The target is a YdhG-like domain-containing protein from Cytophagales, or possibly one domain of it. Its binding site is a patch of strands and flanking loops, mixing aromatic, aliphatic and positively charged side chains.

Target sequence: MSPLEAYFDEKPEPLKGTLVALKQIIMSSDSQIEIAFKYRTAFFCIANKNVCYLSINTKGQLYIGFILGYKLQHPSLAVEGRKQIKVYYVDPNEDINLEELQEILHEVVALY

Starting 64-residue, three-helix minibinder: MKELEEALKLYNKVMKEDEKADKTEGEIAIDLFKELASDFKKAGKDRESRVLYAAIKELIKKYQ

In silico complex, binder last:
Amino acid sequence: MSPLEAYFDEKPEPLKGTLVALKQIIMSSDSQIEIAFKYRTAFFCIANKNVCYLSINTKGQLYIGFILGYKLQHPSLAVEGRKQIKVYYVDPNEDINLEELQEILHEVVALY
Amino acid sequence: MKELEEALKLYNKVMKEDEKADKTEGEIAIDLFKELASDFKKAGKDRESRVLYAAIKELIKKYQ
Repeated sequence: MSPLEAYFDEKPEPLKGTLVALKQIIMSSDSQIEIAFKYRTAFFCIANKNVCYLSINTKGQLYIGFILGYKLQHPSLAVEGRKQIKVYYVDPNEDINLEELQEILHEVVALY
Repeated sequence: MKELEEALKLYNKVMKEDEKADKTEGEIAIDLFKELASDFKKAGKDRESRVLYAAIKELIKKYQ
């Protein structure tokens, strides 16, 4: 089992199911997206440029971090004192807001 | 260290693109590394955070 596969497989439910769904949604947004295991998490890349990454902080909060966040305008993205990265929080105990996430990803992939 | 090498490659890519971009591109790269390092520390990834801070220190030395 690759480290990338283990990253998803080792997570308890409902976190595991949410992470797998996020991977599928992100990968579906653009055919050029490739997934990589970096810094012990999943990074999503287009032409070797980092687009976004999955993160779970020690408080248990799951989010997607967008590398070019400063170029994104979507109102659902959180800044939290950052100058570049913007984050999208996902609650594993609730359904993913697919329409909202697809709106964000549409804006994101246009930057690459 | 592969992670440090990767961080420095990102830095070099940003600096190479500076020929075609605003003079603030180096500040953007430093801000990215600081924010990633902070996020990784908050995720319990202290080693990964320290690697990014080492890259930041080298960047700052170049542009003092």

All structures, and all verdicts on binding, come from calculation rather than experiment. Each variant is built on and compared with the reference, the best design so far. Mutated residues are always the binder's, and the partners they touch are the target's.

What happens with Ile30→Lys, Glu35→Asp and Ile60→Leu? In helix 2, Glu35 lies against Arg82 through Ile85 and hydrogen-bonds to the backbone of Lys83, Gln84 and Ile85. Neither isoleucine has a steady partner.

Prediction: Predicted affinity rises, and this variant becomes the reference. Asp35 keeps those hydrogen bonds while packing only on Arg82 and Ile85. A shorter acid may fit the loop more neatly, though Lys30 and Leu60, still off the interface, could also contribute.

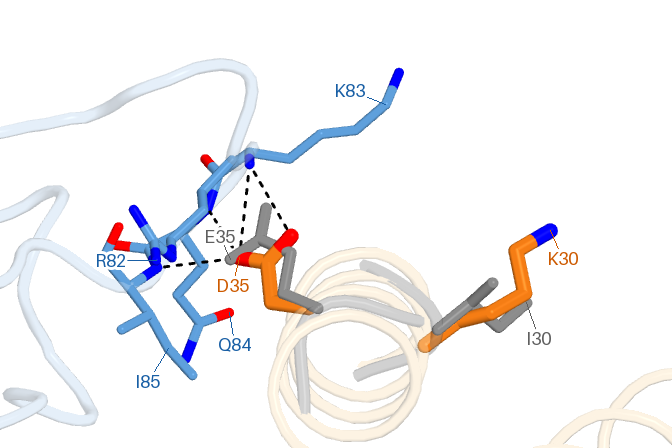
Glu35→Asp and Ile30→Lys with target Arg82 through Ile85; old side chains are gray, new ones orange and target residues blue. Throughout, dashed lines are the polar contacts of just the one model drawn; the text goes by what most predictions agree on, which may be fewer bonds.

What about Leu8→Lys in helix 1 and Lys23→Glu in the following loop, where neither residue steadily touches the target?

Prediction: The pair is strongly disfavored by the calculation, which finds no reliable binding mode. Contacts do not explain this; a charge replacing Leu8 might destabilize the binder's fold.

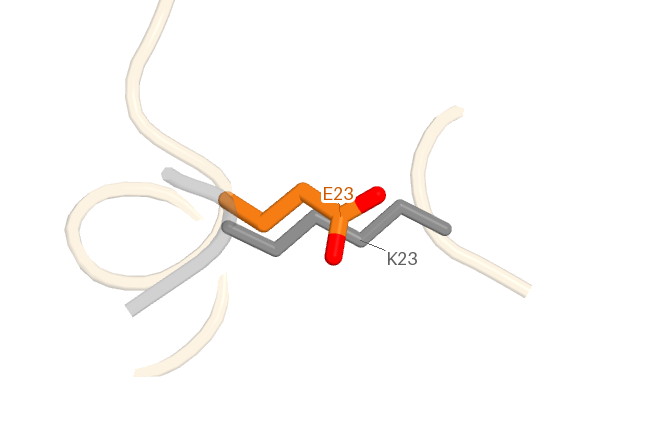
Lys23→Glu overlaid on the reference pose, with no target residue near enough to draw.

How do Ala7→Gly, Lys13→Glu and Asp39→Leu fare? Ala7's backbone hydrogen-bonds to Tyr39, and Lys13 touches Asn48. Asp39 hydrogen-bonds to Tyr53 and Tyr63 and forms a salt bridge with Arg82.

Prediction: Predicted affinity falls sharply, and the binder's placement becomes uncertain. Leucine cannot replace Asp39's polar bonds, a plausible cause, although glycine may also loosen helix 1.

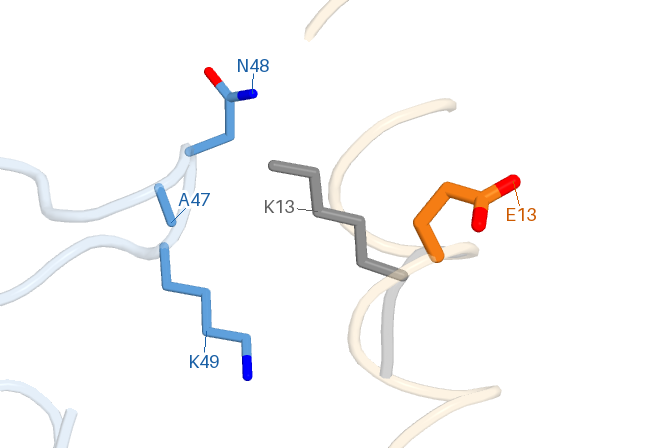
Lys13→Glu overlaid on the reference pose, with target Ala47, Asn48 and Lys49.

What follows from Leu32→Phe and Glu48→Pro? Leu32 rests on Ile67, Gln84 and Ile85. Glu48, in helix 3, lies against Tyr39 and salt-bridges to Arg40.

Prediction: These are predicted to be very damaging, leaving no dependable complex. Proline removes the charge and may distort the helix, while phenylalanine may crowd its neighbors.

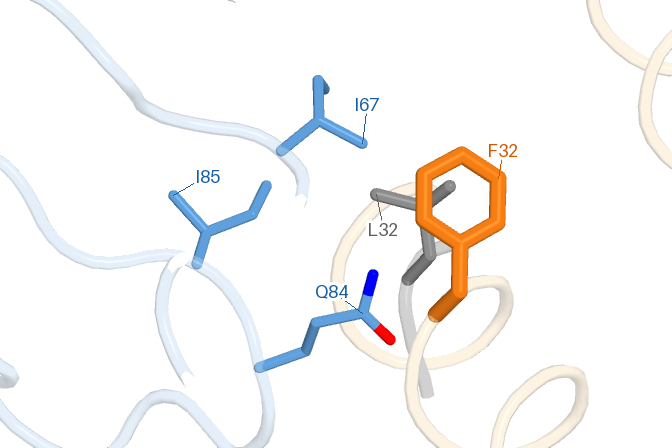
Leu32→Phe overlaid on the reference pose, with target Ile67, Gln84 and Ile85.

What do Asp22→Leu and Asp35→Asn do? Asp22 is a loop residue without a steady partner, whereas Asp35 holds the backbone of Lys83 through Ile85.

Prediction: The calculation heavily disfavors them and cannot place the binder with confidence. Asparagine matches aspartate in size but swaps one accepting oxygen for a donor and loses the charge, probably a poorer match for this basic loop.

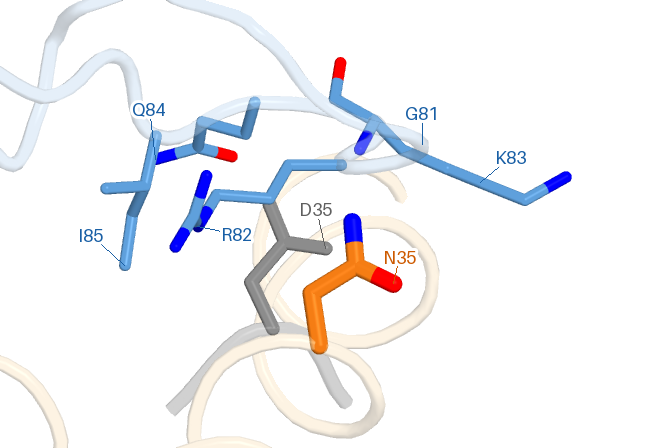
Asp35→Asn overlaid on the reference pose, with target Gly81 through Ile85.

How does helix 2 take Ile28→Tyr and Leu32→His? Ile28 leans on Tyr70, and Leu32 on Ile67, Gln84 and Ile85.

Prediction: The variant is predicted to impair binding severely, and no trustworthy pose emerges. Two rigid rings a helical turn apart may fit poorly here, though either alone could be responsible.

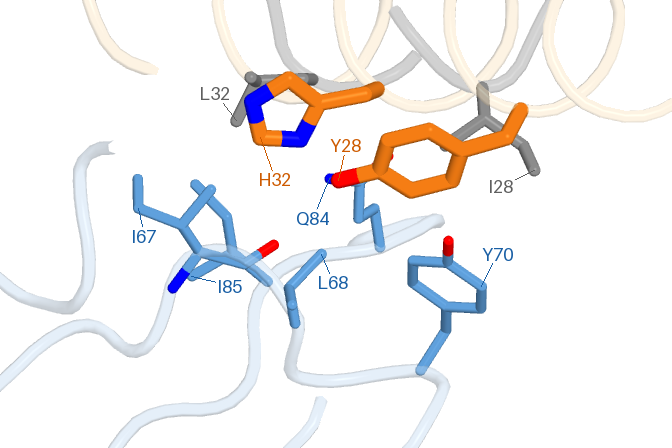
Ile28→Tyr and Leu32→His overlaid on the reference pose, with target Ile67, Leu68, Tyr70, Gln84 and Ile85.

What if Asp35→Asn comes with Val14→Leu and Arg47→Glu? Of the original residues, only Asp35 steadily contacts the target, at the Arg82 loop.

Prediction: Predicted affinity again falls steeply, with no settled pose. Seeing this with different companions strengthens the suspicion that position 35 needs its carboxylate, without proving it.

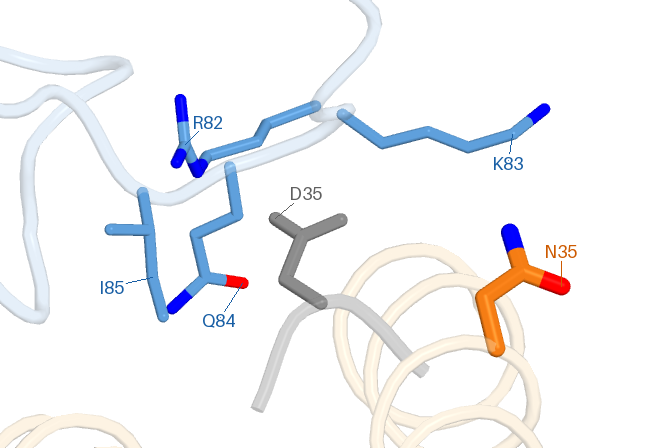
Asp35→Asn overlaid on the reference pose, with target Arg82 through Ile85.

What is the effect of Asp35→Tyr, Phe40→Asp and Lys42→Ser, all in helix 2? Asp35 grips the Arg82 loop, Phe40 packs against Tyr39 and Phe43, and Lys42 hydrogen-bonds to Thr58 through its backbone.

Prediction: The set is strongly disfavored by the calculation and yields no credible complex. Likely costs are a bulky ring replacing the loop-binding acid and a charge pushed into an aromatic patch.

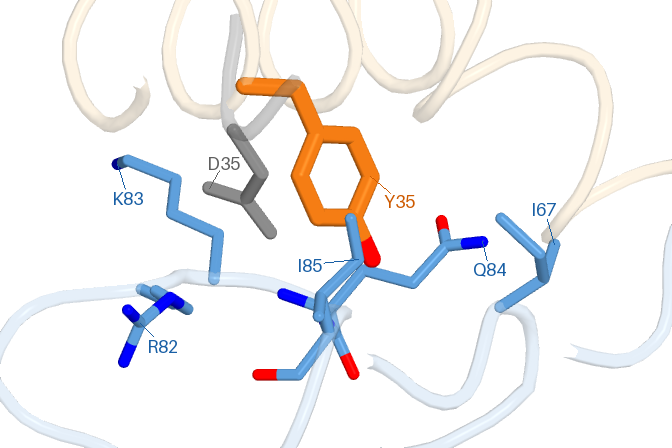
Asp35→Tyr overlaid on the reference pose, with target Ile67 and Arg82 through Ile85.

Where do Glu17→Pro, Glu48→Asp and Leu52→Pro lead? Glu17 salt-bridges to Lys49 and Glu48 to Arg40, while Glu48 and Leu52 both touch Tyr39.

Prediction: They are predicted to be highly damaging, and the pose is unresolved. Prolines may disrupt helices 1 and 3, masking any effect of the shorter acid.

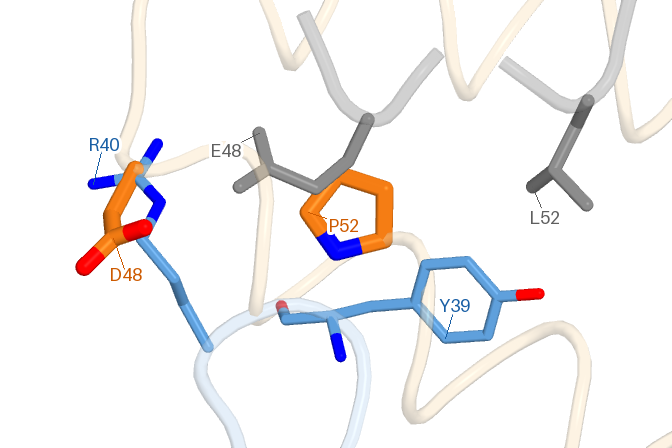
Glu48→Asp and Leu52→Pro overlaid on the reference pose, with target Tyr39 and Arg40.

What comes of Glu6→Asn and Ala7→Phe in helix 1? Glu6 grazes Lys38 and Tyr39, and Ala7 makes its backbone hydrogen bond to Tyr39.

Prediction: The pair is predicted to be tolerated, with little change, so the reference stays. Asn6 has no steady partner. Phe7 packs on Tyr39, but binder Leu52 loses that contact and Glu48 stops packing on Arg40, so gains and losses may cancel.

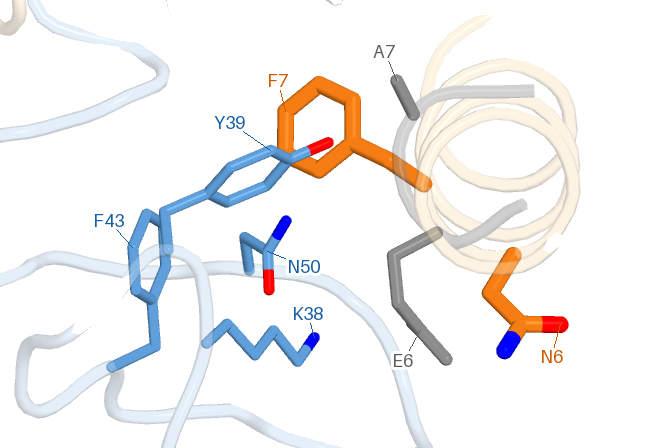
Ala7→Phe and Glu6→Asn with target Lys38, Tyr39, Phe43 and Asn50.

How about Glu6→Arg, Ile28→Leu and Asp35→Glu? Glu6 brushes Lys38 and Tyr39, Ile28 meets Tyr70, and Asp35 binds the Arg82 loop.

Prediction: Predicted affinity falls a long way, and no convincing pose remains. Glu35 engaged the loop in the starting design, so it is unlikely to be the whole cause. Arg6 may repel target Lys38, or Leu28 may fit less well.

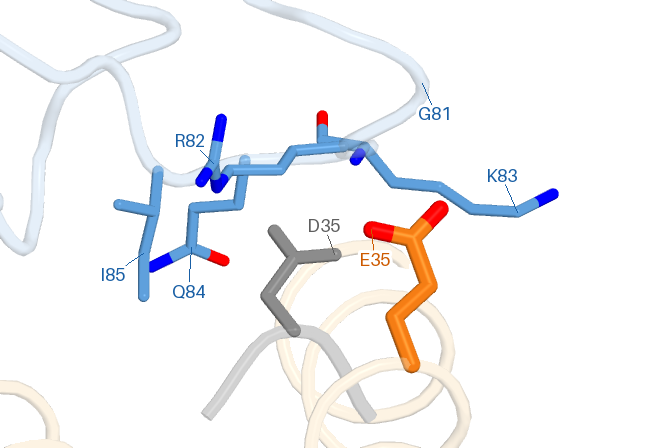
Asp35→Glu overlaid on the reference pose, with target Gly81 through Ile85.

What do Glu3→Asp and Lys45→Arg bring? Glu3 touches Tyr39. Lys45, in the loop after helix 2, lies along Arg40 and hydrogen-bonds to the backbone of Tyr39 and Arg40.

Prediction: They are predicted to impair binding. Asp3 scarcely reaches Tyr39. Arg45 adds packing on Thr41, but loses the bond to Tyr39 and brings its positive charge close to Arg40, which may outweigh that gain.

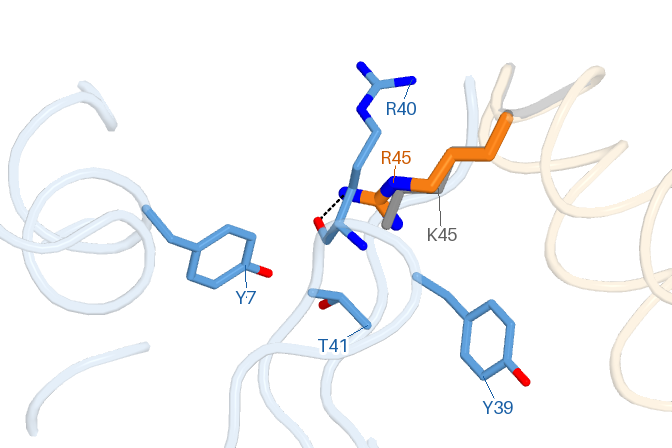
Lys45→Arg with target Tyr7, Tyr39, Arg40 and Thr41.

What results from Leu36→Val, Lys42→Asn and Ala43→Ser in helix 2? Leu36 sits against Tyr53 and Ile85, Lys42's backbone bonds to Thr58, and Ala43 skims Ser55 through Thr58.

Prediction: The calculation strongly disfavors this variant, giving no reliable placement. Valine may underfill the hydrophobic site, and all three replacements suit a helix less well.

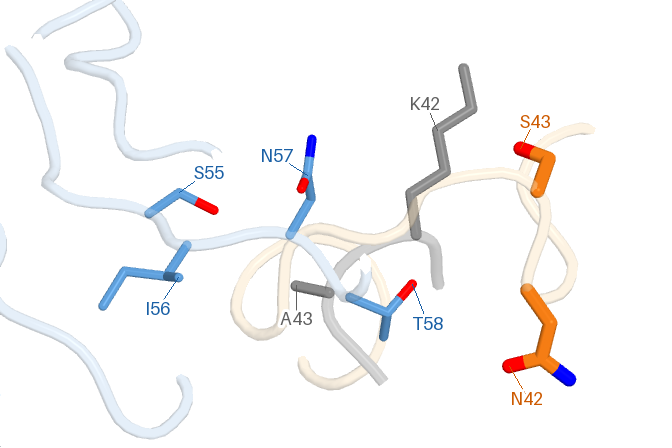
Ala43→Ser and Lys42→Asn overlaid on the reference pose, with target Ser55 through Thr58.

How do Lys13→Asp, Asp31→Pro and Leu36→Ile turn out? Lys13 touches Asn48, Asp31 touches Lys83, and Leu36 packs on Tyr53 and Ile85.

Prediction: A large fall in affinity is predicted, with the binding mode left in doubt. Pro31 may bend helix 2, which supplies most of the interface, so isoleucine cannot be judged separately.

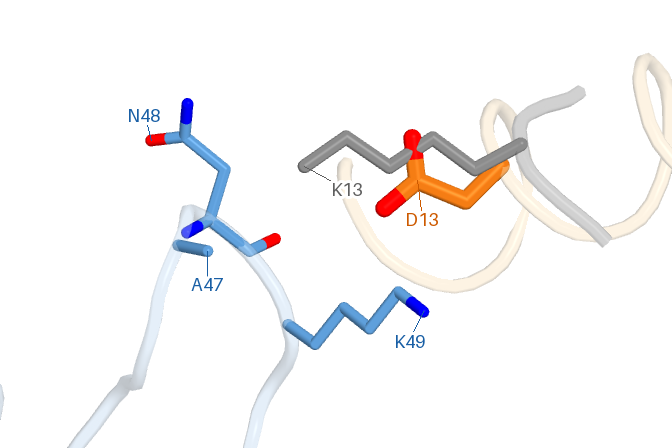
Lys13→Asp overlaid on the reference pose, with target Ala47, Asn48 and Lys49.

What happens with Glu3→Pro, Leu10→Phe and Asp39→Glu? Glu3 rests on Tyr39, Leu10 grazes Asn50, and Asp39 links Tyr53, Tyr63 and Arg82.

Prediction: Predicted affinity falls. Glu39 keeps the polar network and adds packing on Tyr63 and Arg82, but binder Lys42 now sits near the like-charged Arg82. Pro3 and Phe10 have no steady partners, and Ala7 loses its bond to Tyr39. The cost may come from helix 1, that repulsion, or both.

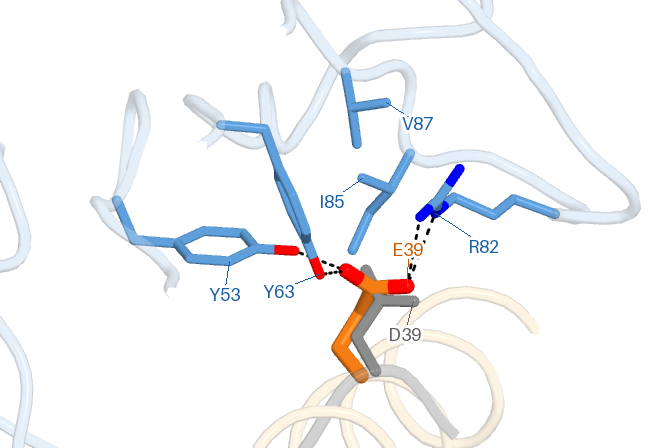
Asp39→Glu with target Tyr53, Tyr63, Arg82, Ile85 and Val87.

What about Leu10→Met and Leu32→Glu? Leu10 lightly touches Asn50, while Leu32 lies against Ile67, Gln84 and Ile85.

Prediction: The pair is predicted to improve binding greatly and becomes the reference. Glu32 hydrogen-bonds to Asn50 while still packing on Ile67; Met10 has no steady partner. Binder Ile28 gains a backbone hydrogen bond to Gln84, Asp31 packs on Gln84, and Leu36 reaches Phe43, although Ala7 loses its bond to Tyr39. Glutamate's flexible stem and polar tip may seat helix 2 better, but methionine's share is unknown.

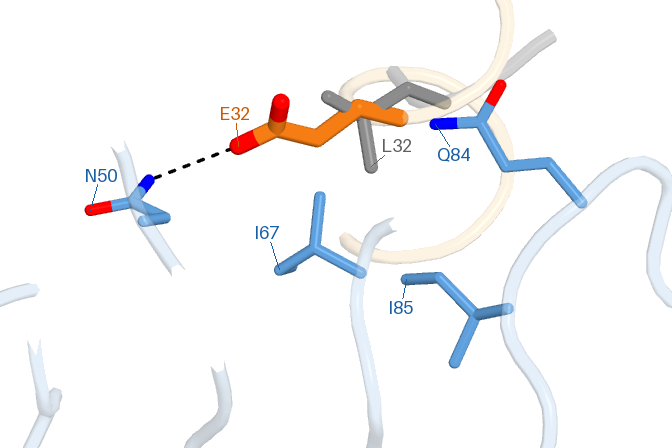
Leu32→Glu with target Asn50, Ile67, Gln84 and Ile85.

That variant is the best overall, carrying Leu10→Met, Ile30→Lys, Leu32→Glu, Glu35→Asp and Ile60→Leu. Its interface is modelled with confidence, and its predicted binding far exceeds the starting design's.

Final sequence: MKELEEALKMYNKVMKEDEKADKTEGEIAKDEFKDLASDFKKAGKDRESRVLYAAIKELLKKYQ

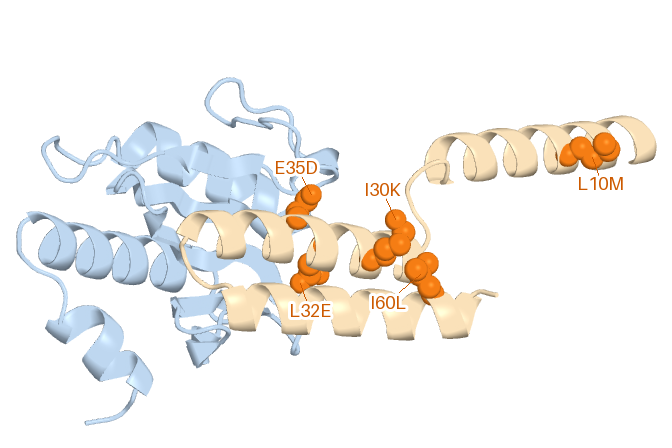
The final complex, with the target pale blue, the binder pale orange and side chains that differ from the start as orange spheres.

For this target, the predictions favor an intact helix 2 presenting three acids: Glu32 toward target Asn50, Asp35 toward the backbone of Lys83 through Ile85, and Asp39 toward Tyr53, Tyr63 and Arg82. Beside them, binder Leu36 and Phe40 provide hydrophobic packing around target Phe43 and Tyr53. At the edges, the binder's Lys42 backbone holds Thr58, while its Lys45, Glu48 and Leu52 engage the target's Tyr39–Arg40 loop.

The predictions argue against prolines within helices, rings at position 32, uncharged residues at 35 or 39, a charge at 40, and positive groups crowding target Arg40 or Arg82. Because every variant combines mutations, each preference remains an inference.